Side-chain substitutions in a minibinder against a LytTR family transcriptional regulator

The target was a LytTR family transcriptional regulator from Myxococcota, possibly a single domain of it.

Target sequence: MVQGDAQIHPAIDRIAIRDGARTVLVLLSDIDWIEAADYYVQLHVGARSYLHREPLRDLEARLDPQRFVRIHRSAIVALDRVVELRPSAHGDHCVRLRDGTELRLSRARRDRLRGLLATQASGGATS

Starting binder sequence: PNPYELSRAQFRLFVEFHRVVRRHLGERRADEAAARVARRLAGRASDEEFERIARRLMREVAAQ

Predicted structure:
């Protein structure tokens, strides 16, 4: 067992954002959700956001799929931030996060999100 | 200044700006121009000011 490295288990635990000469590190555990368009994401952390140049598909591949779930083509949520799935108009669903943010859930992704939430709520070693 | 914070409206315009510059001048130039816009305006500009400046720059690029 290597000292200092004993806690390296997941693929990544932070995202490095370069800003000129400095680098800002955003812990994945602090991220509520990730908004995407083209080559860019916004990492949403409480009332703050961080602009980061990386396409969502590439970033998704580096994330733990048991902790971060794509809910439509331009959004990933941290699973432990989800507080409600609710129907919206015309049979669609919305995801509501702990901070009150509401995001549309694509129909194709609904069953997977439900399954992951059910596992987290009922099957985990919660006690 | 915080060059990382864009409102959601600003983020959409920022991405549109990058697309316009990339189409006309290529990805490297688009990355450079987008970084300068973010450093200049993120965390500082109102949505209205951001839109005015971004659209002016897009028009200038498209007119070349």
């Amino acid at each position: 067992m290597v000292q200092g490295d004993a806690q390296i288990h997941p693929a990544i635990d932070r995202i490095a954002i370069r800003d000129g000469a400095r680098t800002v590190l955003v812990l994945l555990s602090d991220i509520d959700w990730i908004e995407a368009a083209d080559y860019y994401v916004q990492l949403h952390v409480g009332a703050r956001s961080y602009l980061h140049r990386e396409p969502l598909r590439d970033l998704e591949a580096r994330l733990d799929p048991q902790r971060f779930v794509r809910i439509h083509r331009s959004a990933i949520v941290a699973l432990d931030r989800v507080v409600e799935l609710r129907p919206s108009a015309h049979g669609d669903h919305c995801v509501r996060l702990r901070d009150g943010t509401e995001l549309r859930l694509s129909r194709a992704r609904r069953d997977r999100l439900r399954g992951l939430l059910a596992t987290q709520a009922s099957g985990g070693a919660t006690s | 200044p915080n060059p990382y914070e864009l409102s959601r409206a600003q983020f959409r315009l920022f991405v549109e700006f990058h697309r316009v510059v990339r189409r006309h001048l290529g990805e490297r130039r688009a990355d450079e121009a987008a970084a300068r816009v973010a450093r200049r305006l993120a965390g500082r500009a109102s949505d209205e000011e951001f839109e005015r400046i971004a659209r002016r720059l897009m028009r200038e690029v498209a007119a070349q």

All structures and binding changes described here were computed, and none was measured.

The first variant carried L6S in the binder's N-terminal loop, and its predicted interaction with the target was strongly disfavoured. L6 had lain against target L51 while its backbone hydrogen-bonded to target Q42. Serine keeps that backbone, yet the variant could not be placed reliably on the target, suggesting that the nonpolar side chain helped anchor the loop. The starting design remained the current lead.

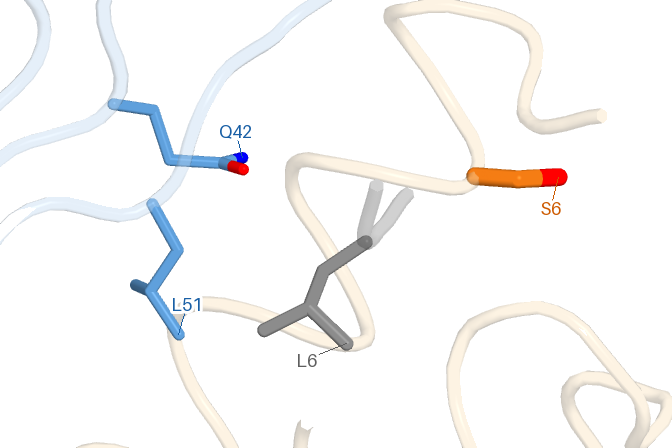
L6S laid onto the earlier pose near target Q42 and L51, with the old side chain gray, the new one orange and target residues blue. Only one of the repeated predictions is pictured each time, with dashes for its possible hydrogen bonds; the text follows the consensus of the predictions, so the two can differ.

Versus the current lead, the combination of P3G in the loop with R8H and R19P in helix 1 was predicted to bind far worse. Binder R8 had rested on target W33 and formed a salt bridge with E35, binder R19 had paired with target D38, and P3 had only grazed the surface. No dependable complex emerged. Removing positive charges and putting proline in a helix were both plausible causes, but could not be separated.

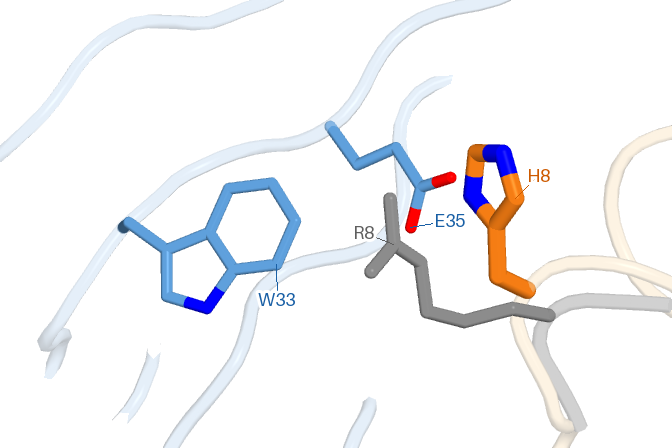
R8H beside target W33 and E35.

The variant with S7N in the loop and F14M and H18R in helix 1 lost much of its predicted affinity. S7 had lightly touched target Q42, whereas F14 had packed against target Y40 and L51, and H18 against Y39 and Y40. The binding mode became uncertain. Flat rings may suit these tyrosines better than flexible chains do, although no substitution was tested alone.

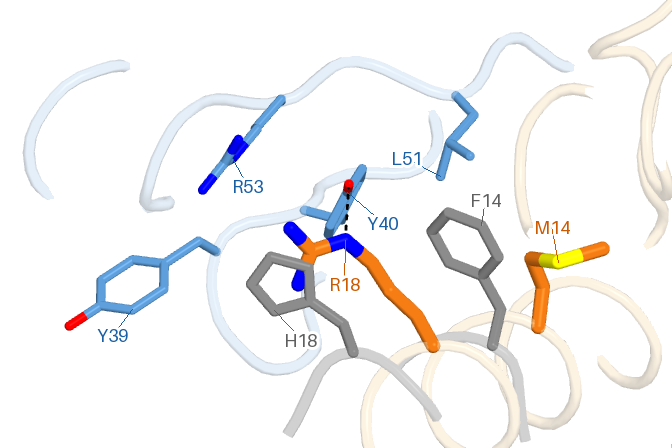
H18R and F14M near target Y39, Y40, L51 and R53.

The loop substitution Y4L gave a binder that was predicted to be tighter than the current lead. Tyrosine had packed against target D19 and hydrogen-bonded to it. Leucine gave up that bond but kept the packing and reached target I17, V24 and Y50, while the backbone hydrogen bond to target L51 persisted. Binder E5 also settled against target S49. A better fit to this largely nonpolar patch apparently outweighed the lost bond, and the variant became the current lead.

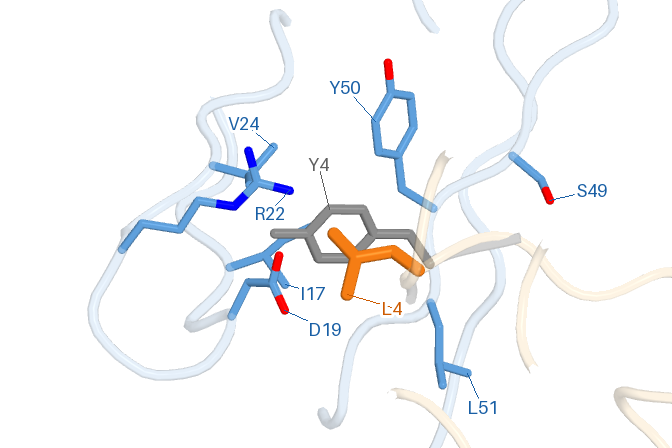
Y4L among target I17, D19, V24, Y50 and L51.

Under the neighbouring loop substitution E5R, modelled binding was strongly disfavoured. Glutamate had packed against target R48 and S49 and formed a salt bridge with R48. Arginine still lay against R48, but now brought like charges together, and binder L4 lost touch with target I17, V24 and Y50. Repulsion probably disturbed the loop beyond the substituted position.

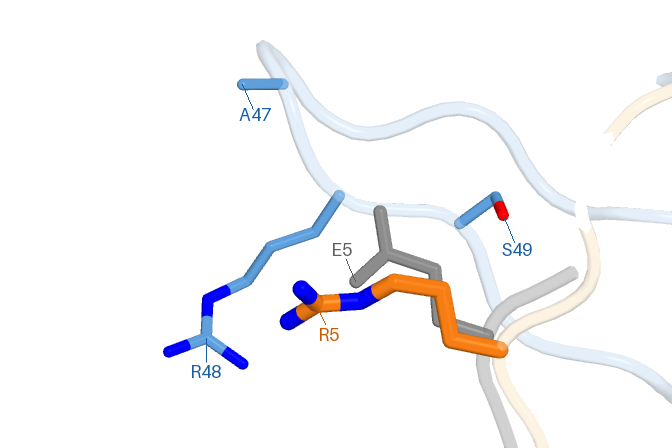
E5R beside target A47, R48 and S49.

Compared with the current lead, N2F, near the start of the loop, was predicted to bind worse. Asparagine had hydrogen-bonded to the backbone of target S49, which a phenylalanine side chain cannot do. The ring found target Y50 instead, but binder L4 lost its packing on target I17, D19 and V24. The new contact seemed a poor exchange for those surrendered.

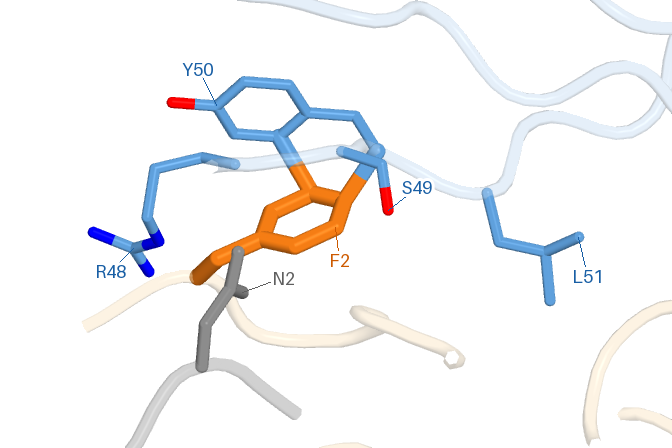
N2F near target R48, S49, Y50 and L51.

The A9R variant, altered in helix 1, roughly kept its predicted affinity. Neither residue made a persistent contact with the target, which probably explained why a much larger, charged side chain was tolerated. Binder E5 lost its packing on target S49 at no evident cost. The substitution was not carried forward.

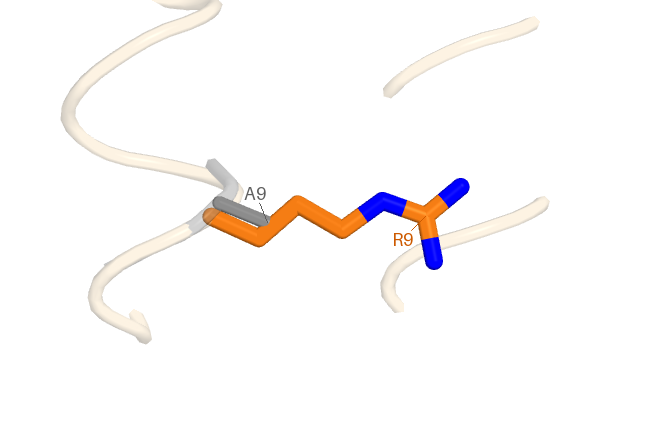
A9R, with no target residue close enough to be drawn.

R12A, also in helix 1, produced a binder expected to be about as tight as the current lead. Arginine had only brushed target E35, and alanine made no lasting contact. Lying near an opposite charge had apparently contributed little. The current lead was retained.

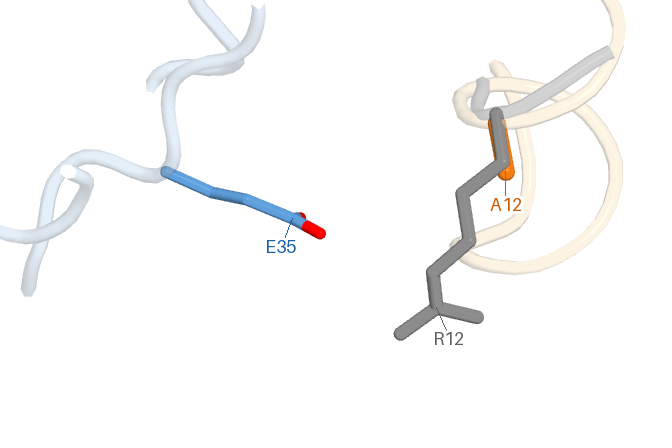
R12A near target E35.

With L4K in the loop, the computed interaction was heavily disfavoured. Lysine still packed against target D19, but lost leucine's contacts with I17, V24 and Y50 and the backbone hydrogen bond to L51. Binder E5 also came away from target S49. Despite the nearby aspartate, no salt bridge appeared, so the site seemed to reward nonpolar packing rather than positive charge.

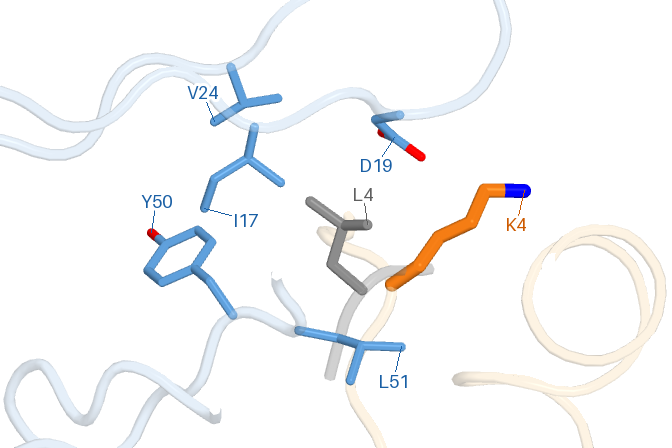
L4K among target I17, D19, V24, Y50 and L51.

Against the current lead, the loop substitution E5A was predicted to bind worse. Alanine lost the salt bridge and packing with target R48 and barely reached S49. The penalty was smaller than for E5R, consistent with alanine removing an attraction whereas arginine also added a repulsion.

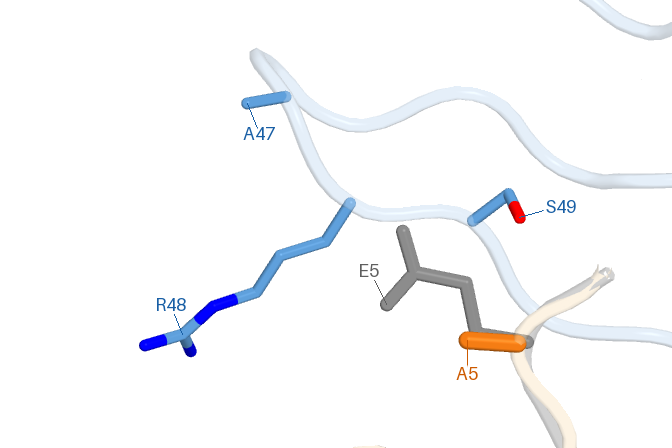
E5A beside target A47, R48 and S49.

The variant combining L4Y in the loop, F11N in helix 1 and E27D in helix 2 suffered a large loss of predicted affinity. F11 had sat at the centre of the interface, against target E35, A36, A37, Y40, V41, Q42 and L51. E27 had packed on target Y39 and paired with R53, and L4Y reversed the earlier gain. No trustworthy arrangement of the two proteins was found. Replacing the central ring with a small polar group was a likely cause, though not an isolated one.

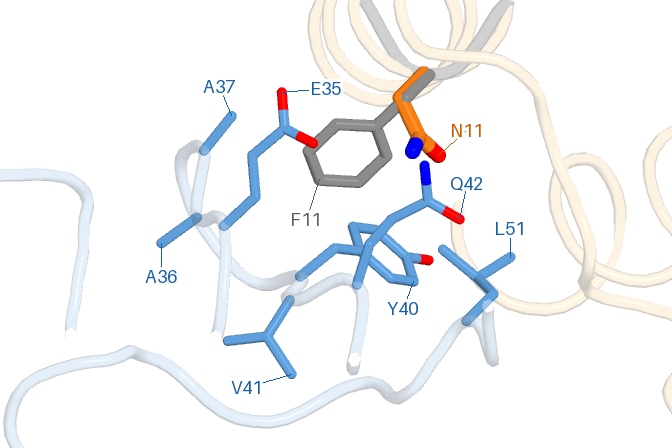
F11N laid onto the earlier pose among target E35, A37, Y40, Q42 and L51.

A34P, in helix 2, yielded a far looser binder than the current lead in the model. Alanine had only skimmed target Y40, and proline made no stable contact. Elsewhere, binder R22 lost its packing on target Y39, and binder D31 its packing on target R53. Proline lacks the amide hydrogen needed for helical hydrogen bonding, so it probably distorted the helix and shifted these residues.

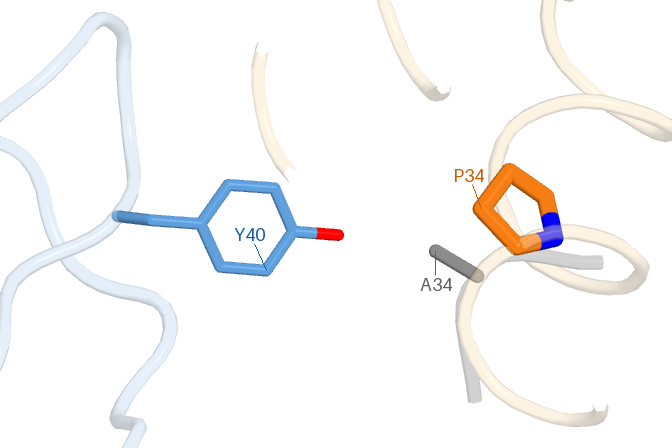
A34P near target Y40.

When L4V and S7Q in the loop were combined with F11V in helix 1, predicted binding was strongly disfavoured. S7 had been marginal, but L4 and F11 had both packed extensively against the target, and this variant had no well-defined position on it. Valine is nonpolar but short, so it may have left both sites underfilled. The individual effects remained unknown.

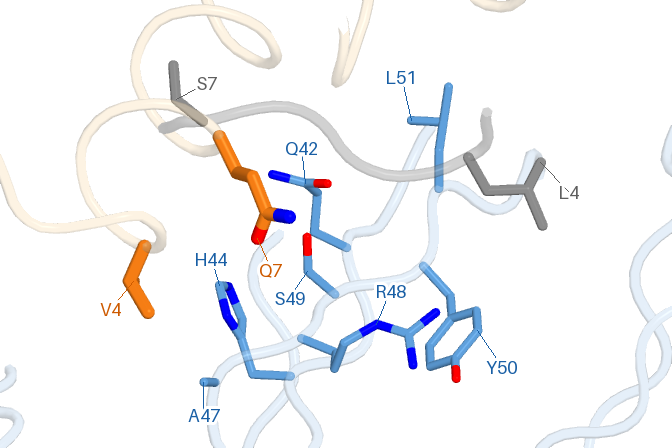
L4V and S7Q laid onto the earlier pose near target Q42, S49, Y50 and L51.

Versus the current lead, R22K in helix 1 together with E27M and A38V in helix 2 was predicted to bind better. At binder position 22, lysine lost arginine's salt bridge to target D38, but kept the packing on target Y39 and added a hydrogen bond to it. M27 also packed on Y39, without glutamate's salt bridge to target R53. V38, like alanine, scarcely touched target L51. Binder N2 gained packing on target Y50 and E5 a hydrogen bond to the backbone of target S49, while binder V15 lost contact with target Y40. A better fit around Y39 or in the loop may have offset the lost salt bridges, but no single substitution could be credited. All three were carried into the new current lead.

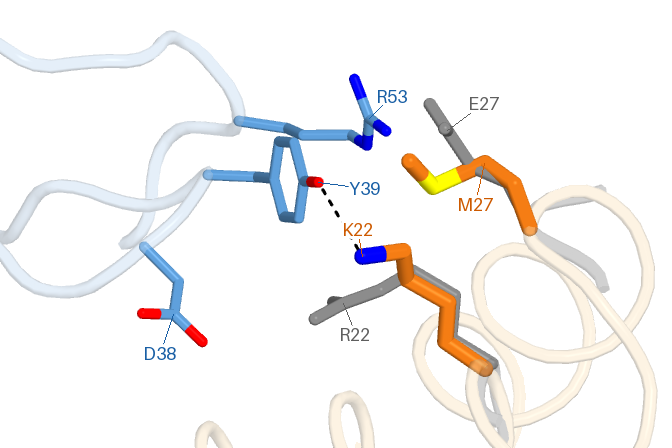
E27M and R22K near target D38, Y39 and R53.

The loop variant P3Q kept about the same computed affinity. Glutamine, like proline, made only glancing contact with target D19 and R22, suggesting that this side chain mattered little to the interface. It was not adopted.

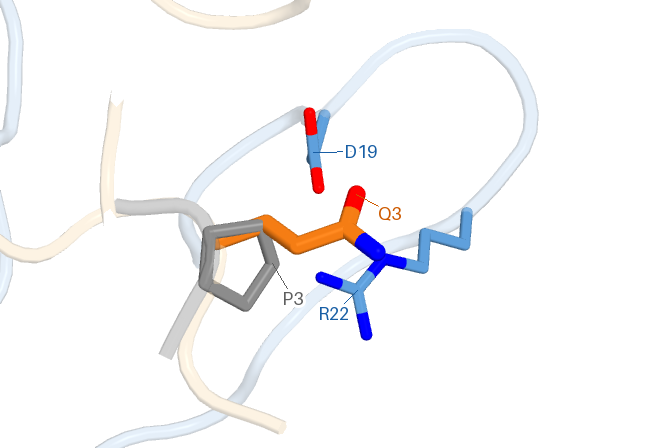
P3Q near target D19 and R22.

F11Y, in helix 1, gave a predicted binder looser than the current lead. Tyrosine hydrogen-bonded to the backbone of target A37 and Y40 and still packed on E35, A37, Q42 and L51, but lost phenylalanine's packing on A36, Y40 and V41. Binder R8 also stopped packing on target W33, as did E5 on target S49. Accommodating the hydroxyl apparently cost more in fit than its hydrogen bonds returned.

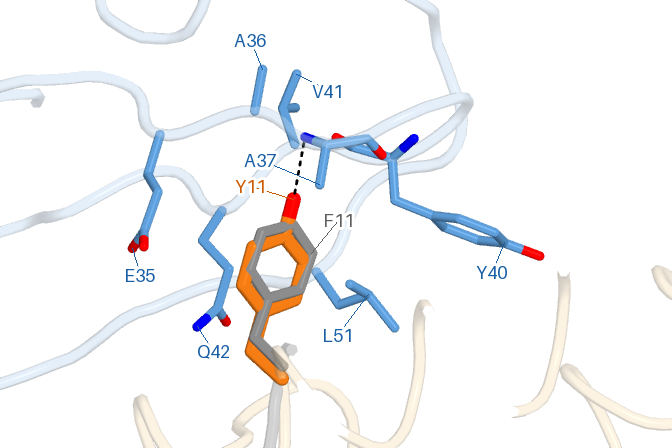
F11Y among target E35, A36, A37, Y40, V41, Q42 and L51.

Under the loop substitutions N2Y, L4I and E5Q, the modelled interaction was strongly disfavoured. N2 had packed on target R48 and Y50 and bonded to the S49 backbone, whereas tyrosine merely grazed target D19 and R22. Isoleucine packed only on target L51, losing leucine's contacts and backbone hydrogen bond. Glutamine still lay against target R48, but without the salt bridge or the contacts with S49. The loop thus lost much of its hold, though the share due to each substitution was unresolved.

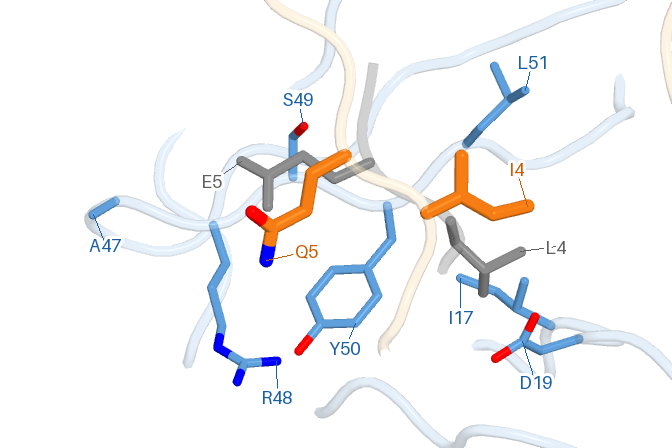
L4I and E5Q near target I17, D19, R48, S49, Y50 and L51.

The best design overall therefore carried Y4L, R22K, E27M and A38V. It was predicted to bind far better than the starting design, and its interface was modelled with confidence.

Final binder sequence: PNPLELSRAQFRLFVEFHRVVKRHLGMRRADEAAARVVRRLAGRASDEEFERIARRLMREVAAQ

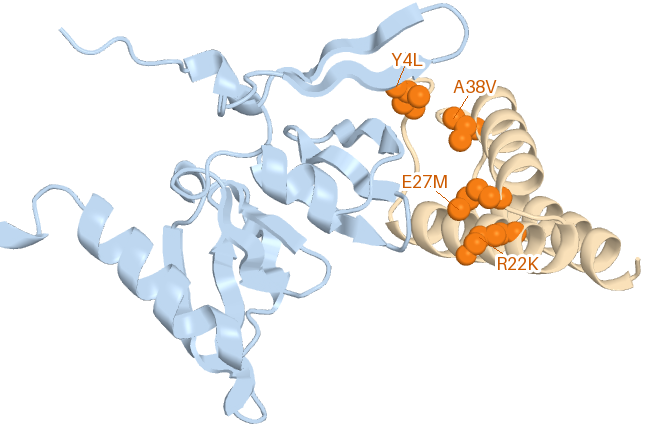
The final complex, with the target pale blue, the binder pale orange and the side chains that differ from the start as orange spheres.

For this target, the predictions favoured a binder loop held against the strand containing target S49 to L51. They preferred a hydrogen-bonding asparagine at binder position 2, leucine at 4 for target I17, V24 and Y50, an acidic residue at 5 for target R48, and leucine at 6 for target L51. In helix 1 they favoured phenylalanine over tyrosine at the central position 11.

Other contacts in the best design were not tested individually. Binder R8 and R19 paired with target E35 and D38, and binder D31 with target R53. Binder V15 lay on target A37 and D38, while F14, H18, K22 and M27 covered target Y39 and Y40. Binder positions 3, 9 and 12 tolerated the changes tried. The predictions argued against positive charge at 4 or 5, an aromatic ring at 2, a small polar residue at 6 and proline within helix 2, and against new contacts gained at the expense of existing packing.